# Nanobody variants against a RelE/ParE family toxin

The target was a bacterial type II toxin-antitoxin system RelE/ParE family toxin.

Target sequence: MPYEIVLTVEAIGDLRNLRADLRSKARSAIETYLRYEPMKVSKSRIKRLRGLLHPEYRLRVDELRVFYDIRENTVEVLAIVPKSEAEDWLEQNGEADEGSNSERSSE

Starting nanobody, numbered sequentially along the chain: DVQLVESGGGLVQPGGSLRLSCVASGFFFELLYMGWVRQAPGKGLEWVSEISVFDDTHYADSVKGRFAISRDNAKNTLYLQMNRLKPEDTAVYYCARGELRRGNIDYAGQGTQVTVSS

Computed backbone of the complex, before any changes:
Amino acid sequence: MPYEIVLTVEAIGDLRNLRADLRSKARSAIETYLRYEPMKVSKSRIKRLRGLLHPEYRLRVDELRVFYDIRENTVEVLAIVPKSEAEDWLEQNGEADEGSNSERSSE
Amino acid sequence: DVQLVESGGGLVQPGGSLRLSCVASGFFFELLYMGWVRQAPGKGLEWVSEISVFDDTHYADSVKGRFAISRDNAKNTLYLQMNRLKPEDTAVYYCARGELRRGNIDYAGQGTQVTVSS
Repeated sequence: MPYEIVLTVEAIGDLRNLRADLRSKARSAIETYLRYEPMKVSKSRIKRLRGLLHPEYRLRVDELRVFYDIRENTVEVLAIVPKSEAEDWLEQNGEADEGSNSERSSE
Repeated sequence: DVQLVESGGGLVQPGGSLRLSCVASGFFFELLYMGWVRQAPGKGLEWVSEISVFDDTHYADSVKGRFAISRDNAKNTLYLQMNRLKPEDTAVYYCARGELRRGNIDYAGQGTQVTVSS
């Protein structure tokens, strides 16, 4: 069964602010990789972000990083940021898992 | 200015089909939830269908399997294909922007009349 894909207000704003070609790439990648197998970890595309309640996963789209959570049959896209801003975004927005120390994703 | 302009309504026999169109302007159409609500004579508004930013579609039980929502982001146009129409589908149909399943209507058009009568 395909997952439903929803975006937060922040993620919508991120898409609006991208150049049209990057926005098209981001939308295509989200559809391609998150519609059916959003939890399928790989070296080149999807990474699970250990130690965090939010975001749970990151999708790589060339220079962009898509942060998302999964709730039942829904992928919630939290943000779409450049690689150069991804670490800072995680530092400011990541929520550590209860009962463990937060670990920043190095990627 | 935000504008939603519906068309395609009319008189049709039971079992017939109609295709409604809604041309949008004044906003980033592709980045918003869109949908259809309707109001039958003497009744309140009823949610009909919704399409998400990523084209996930949802329907009221009363129209599921008969109606199909779609959008063309290049033309800023929302569609509602209505098949196997019944007299109880008679209503003014409004194109609307917002998360309609959650009762959030940001903006709605002026509506187009659909009448299903033998």

All structures and binding effects described here were computed, not measured.

## Val53→Trp

Once Val53→Trp was introduced, the binder was predicted to hold the target more loosely. Binder Val53 had made a backbone hydrogen bond with Arg27, on a target helix. The mutant could not be placed with confidence, perhaps because tryptophan needed too much room.

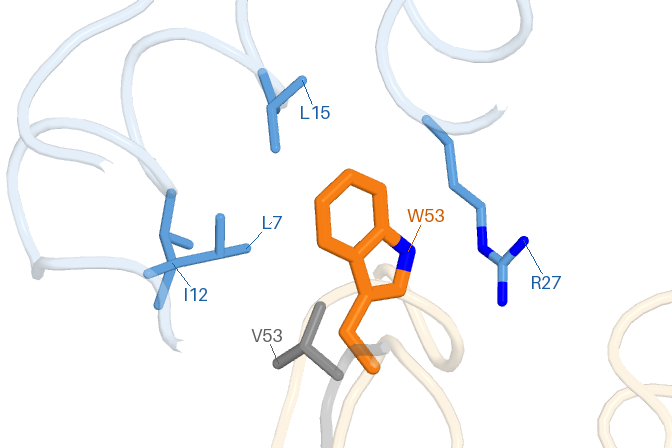
Val53→Trp, with the old side chain in gray, the new one in orange, and target Leu7, Ile12, Leu15 and Arg27 in blue. Dashes in these pictures mark polar contacts in a single prediction; some don't hold up in repeat predictions, and the text doesn't count them.

## Asp56→Tyr

Under Asp56→Tyr, predicted binding was worse. Binder Asp56 had formed a salt bridge with target Arg35 and a hydrogen bond to the backbone of target Ile5, while resting against the target's like-charged Glu4. Tyrosine gave no reliable pose, suggesting that the carboxylate's bonds outweighed any repulsion.

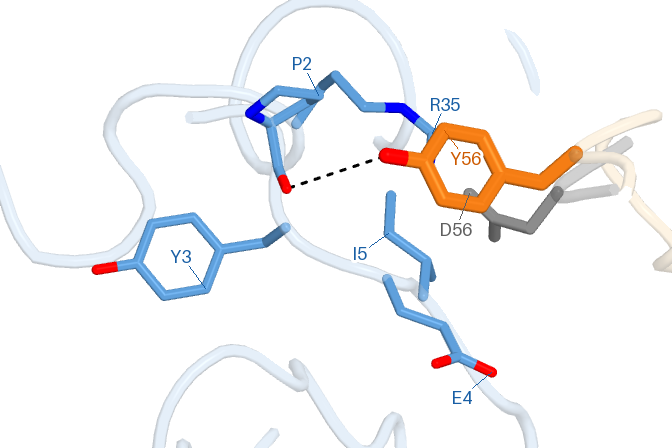
Asp56→Tyr beside target Glu4, Ile5 and Arg35.

## Phe54→Lys

For Phe54→Lys, the prediction was much weaker binding than the running best. The binder's phenylalanine had nestled against target Ile5, Leu7, Arg27 and Ile30, with a backbone hydrogen bond to Arg35. The mutant had no dependable pose, and burying a charge in this largely hydrophobic patch was probably costly.

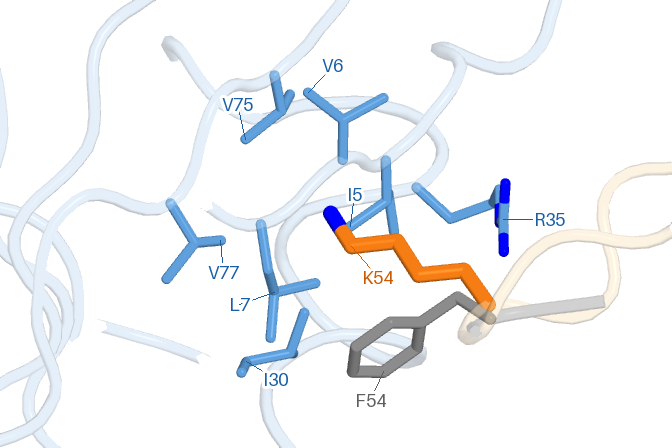
Phe54→Lys laid onto the earlier pose, near target Ile5, Leu7, Ile30 and Arg35.

## Leu31→Val

Following Leu31→Val, modelled binding was reduced. Binder Leu31 had leaned on Leu15 and Arg16 in a target helix. The mutant's placement was uncertain, but valine, although also hydrophobic, may have been too short to reach them.

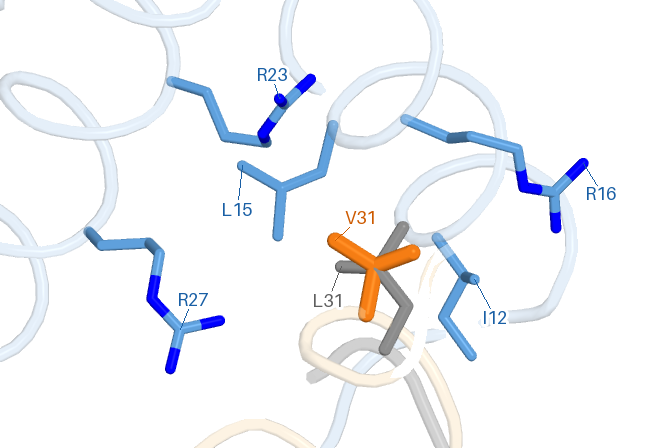
Leu31→Val with target Ile12, Leu15, Arg16 and Arg23.

## Val53→Phe

With Val53→Phe in place, the binder was expected to bind more loosely. Valine's backbone hydrogen bond with target Arg27 could not be confirmed, as no convincing complex emerged. A second aromatic residue faring poorly here pointed to limited space.

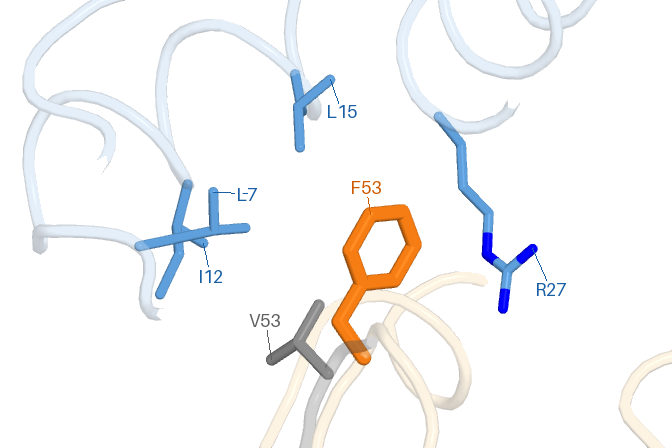
Val53→Phe near target Leu7, Ile12, Leu15 and Arg27.

## His58→Gln

Under His58→Gln, computed binding was worse. Binder His58 had only grazed target Glu4, and the glutamine mutant could not be positioned reliably. So faint a contact did not explain the loss.

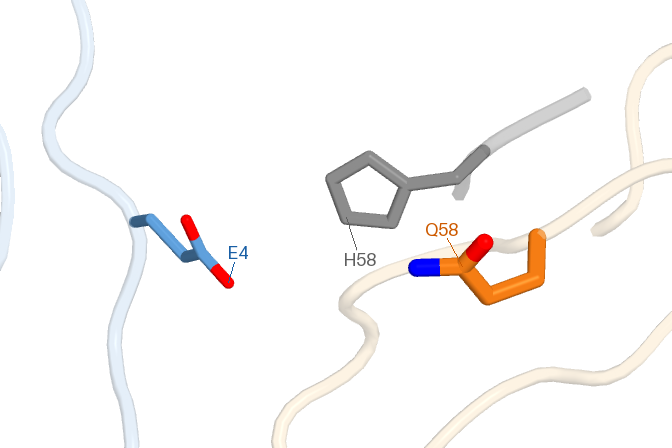
His58→Gln beside target Glu4.

## Glu30→Gly and Asp56→Gly

The call on Glu30→Gly with Asp56→Gly was greatly weakened predicted binding. Binder Glu30 had made a salt bridge with target Arg23 and a backbone hydrogen bond with Arg27, while binder Asp56 had engaged target Ile5 and Arg35. No trustworthy pose remained. Losing both carboxylates and loosening the backbone could each have contributed, but the two substitutions' shares were not separable.

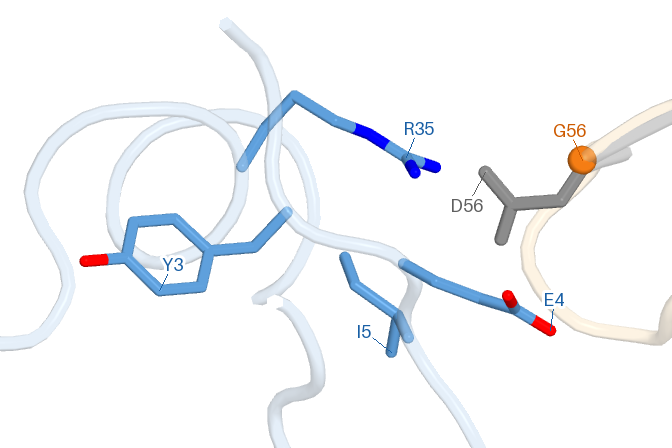
Asp56→Gly laid onto the earlier pose, near target Glu4, Ile5 and Arg35.

## Val53→Ala

Following Val53→Ala, predicted binding was enhanced, and this mutant replaced the starting design as the running best. Alanine kept the backbone hydrogen bond with target Arg27, so the contacts alone did not explain the gain. Given the tryptophan and phenylalanine results, a smaller side chain plausibly let the loop sit more comfortably.

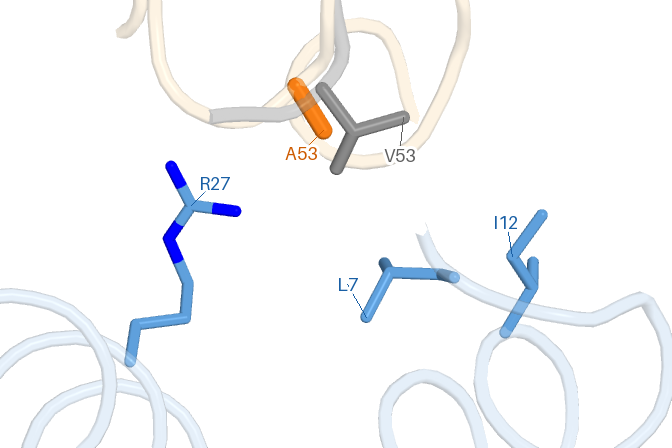
Val53→Ala with target Leu7, Ile12 and Arg27.

## Asp56→Asn

Once Asp56→Asn was added to the Ala53 design, it was predicted to bind far more loosely. Asparagine is close to aspartate in shape and can still form hydrogen bonds, but lacks the charge for a salt bridge with target Arg35. The pose was unresolved, leaving that missing charge as the likeliest cause.

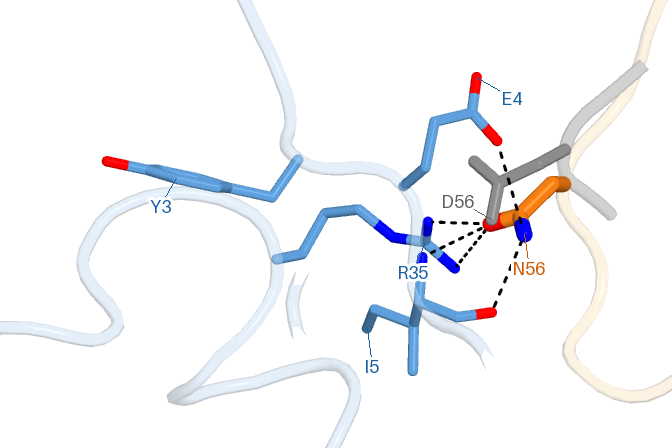
Asp56→Asn near target Glu4, Ile5 and Arg35.

## Phe28→Val and Tyr33→Leu

Under Phe28→Val and Tyr33→Leu together, modelled binding was far better, and both joined Ala53 in the running best. Binder Val28 lay against target Arg16, as phenylalanine had. Binder Tyr33 had brushed target Glu4 and Val6, whereas leucine made no lasting contact.

Elsewhere, binder Glu30 gained packing against target Arg27, and binder Leu31 against target Arg23. Trimming two aromatic rings may have let the loop between them settle closer, although neither substitution could be credited alone.

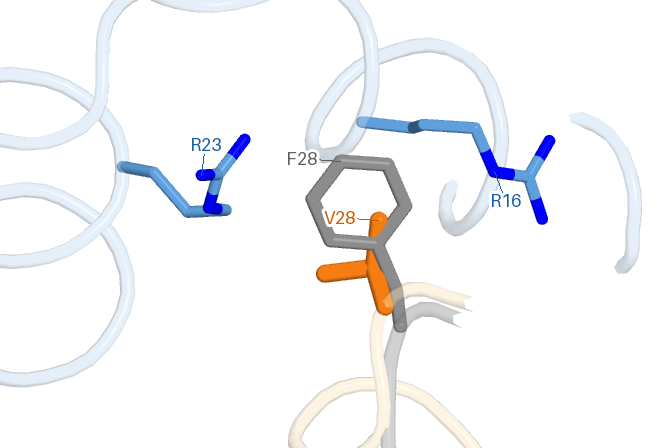
Phe28→Val beside target Arg16 and Arg23.

## Leu31→Tyr

For Leu31→Tyr, the computed verdict was much weaker binding than the running best. By this point binder Leu31 touched target Ile12, Leu15, Arg16 and Arg23. Tyrosine yielded no clear pose, and its broad, rigid ring probably fitted this site poorly.

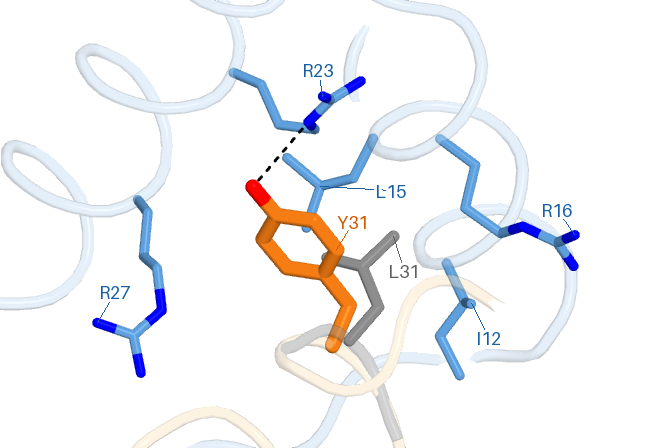
Leu31→Tyr among target Ile12, Leu15, Arg16 and Arg23.

## Val28→Gln and Leu31→Asp

Following Val28→Gln and Leu31→Asp, predicted binding was sharply reduced. Both original binder residues had rested on target Arg16, with Leu31 also reaching Ile12, Leu15 and Arg23. The mutant could not be docked confidently. Nearby arginines might seem to invite an aspartate, but their long carbon stems also suit nonpolar partners, and this pair of substitutions removed two.

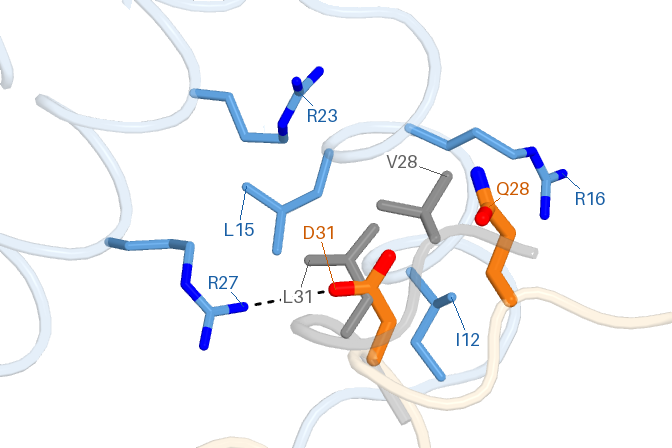
Leu31→Asp and Val28→Gln with target Ile12, Leu15, Arg16 and Arg23.

## Leu31→Tyr and Ser52→Ile

With Leu31→Tyr and Ser52→Ile installed, the binder was expected to bind far more loosely. Binder Ser52 had only skimmed target Ile5, in contrast to the well-packed Leu31, and the new arrangement was uncertain. Tyrosine alone had already caused a large drop, which isoleucine did not rescue.

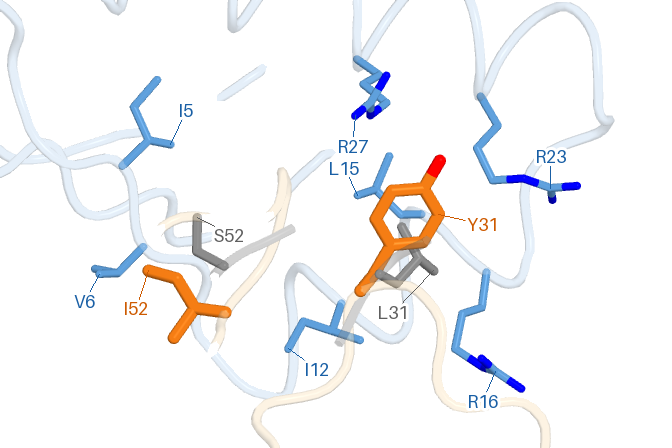
Leu31→Tyr and Ser52→Ile with target Ile5, Ile12, Leu15, Arg16 and Arg23.

## Leu31→His

Under Leu31→His, computed binding was far worse. Leucine's fit against target Ile12, Leu15, Arg16 and Arg23 gave way to an ill-defined complex. Histidine is smaller than tyrosine but flat and polar, so the site seemed to need leucine's shape as well as its hydrophobicity.

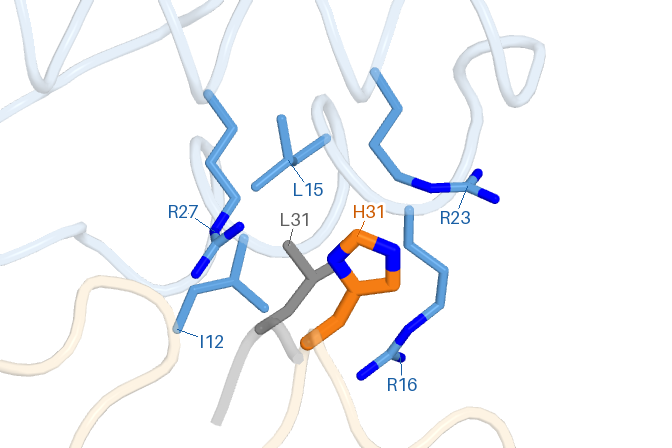
Leu31→His among target Ile12, Leu15, Arg16 and Arg23.

## Val28→Gln

For Val28→Gln alone, predicted binding was greatly weakened relative to the running best. Glutamine still lay against target Arg16, so no lost contact accounted for the drop. Its polar amide may have been a poorer partner than valine for the arginine's stem.

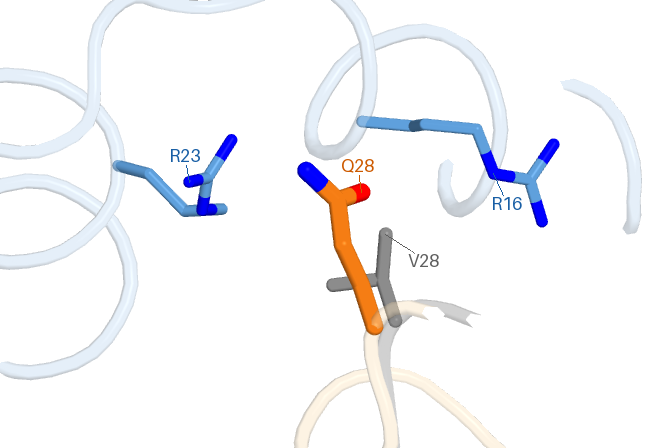
Val28→Gln beside target Arg16 and Arg23.

## Leu32→Tyr

Following Leu32→Tyr, modelled binding was enhanced, and the mutant became the running best. Binder Leu32 had packed against target Ile12. Tyrosine preserved that contact and added a hydrogen bond to target Arg16. The gain plausibly came from offering both a nonpolar ring and a polar hydroxyl where the target had a partner for each.

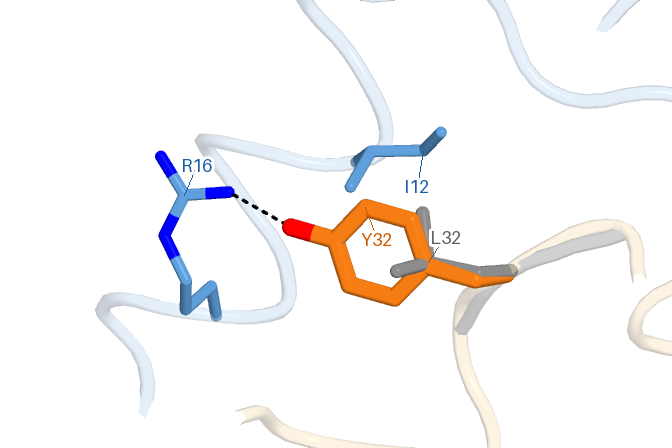
Leu32→Tyr with target Ile12 and Arg16.

## Ala53→Ser

Once Ala53→Ser was made, the binder was predicted to bind about as before, and alanine stayed. Serine retained the backbone hydrogen bond with target Arg27 and added no contact, consistent with small size mattering more than polarity here.

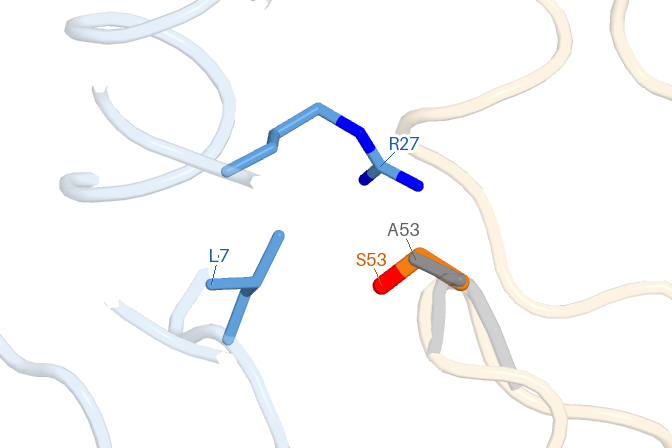
Ala53→Ser near target Leu7 and Arg27.

## Glu30→Phe

Under Glu30→Phe, predicted binding was far worse. In the running best, binder Glu30 formed salt bridges with both target Arg23 and Arg27, alongside its packing and backbone hydrogen bond with Arg27. Phenylalanine produced no credible pose, probably because a neutral ring could not replace the charge pairing.

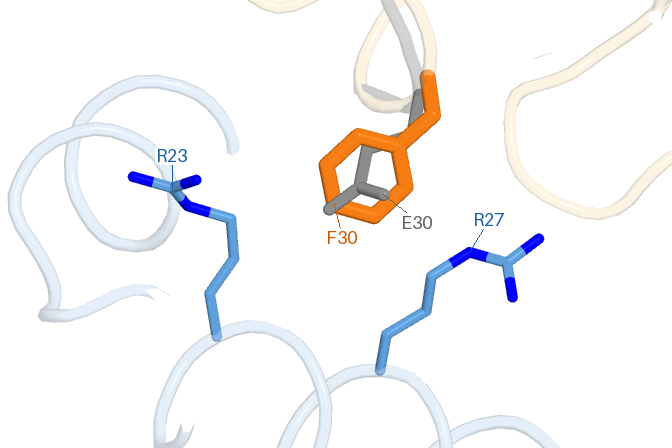
Glu30→Phe beside target Arg23 and Arg27.

## Tyr32→Phe and Asp56→Asn

The prediction for Tyr32→Phe with Asp56→Asn was much weaker binding than the running best. Binder Tyr32 had hydrogen-bonded to target Arg16, and binder Asp56 had paired with target Arg35. The mutant lacked both the hydroxyl and the charge, and its placement was unreliable. Asp56→Asn alone had been very costly earlier, so the phenylalanine's effect remained unknown.

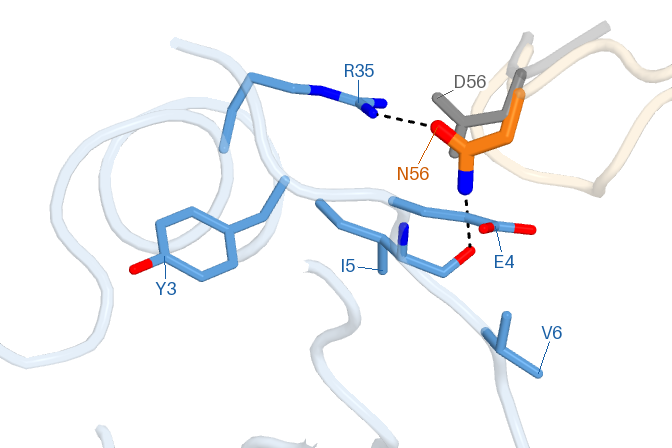
Asp56→Asn with target Glu4, Ile5, Val6 and Arg35.

## The final design

The best design overall carried Phe28→Val, Leu32→Tyr, Tyr33→Leu and Val53→Ala. It was predicted to bind far better than the start, with a confidently modelled interface.

Final sequence: DVQLVESGGGLVQPGGSLRLSCVASGFVFELYLMGWVRQAPGKGLEWVSEISAFDDTHYADSVKGRFAISRDNAKNTLYLQMNRLKPEDTAVYYCARGELRRGNIDYAGQGTQVTVSS

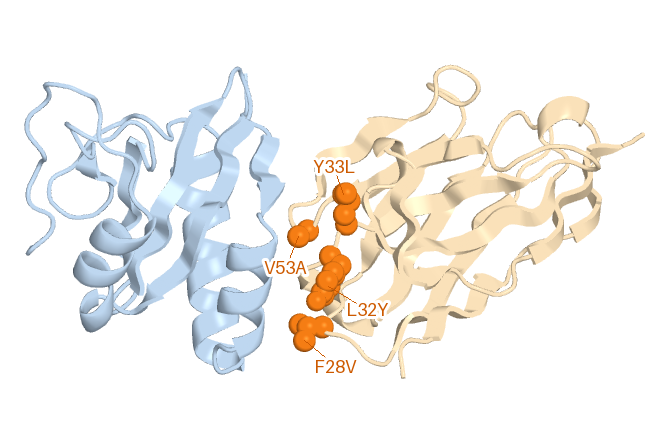
The final complex, with the target in pale blue, the binder in pale orange and side chains that differ from the start as orange spheres.

## What this target wants from a binder

The predictions favored two acidic anchors on the binder: Glu30 for target Arg23 and Arg27, and Asp56 for target Arg35 and the Ile5 backbone. They also favored two hydrophobic anchors: Leu31 against the target's helical surface around Ile12 and Leu15, and Phe54 spanning strand and helix at target Ile5, Leu7 and Ile30.

Around these, the preferred binder had a nonpolar valine at 28 and a hydrogen-bonding tyrosine at 32, both meeting target Arg16. It had a small alanine or serine at 53, and it kept His58, which hydrogen-bonded to target Glu4 in the final model.

The predictions argued against neutralizing either acid, putting lysine at 54 or glutamine at 28 or 58, crowding position 53 with an aromatic ring, or exchanging Leu31 for a shorter, aromatic or polar side chain.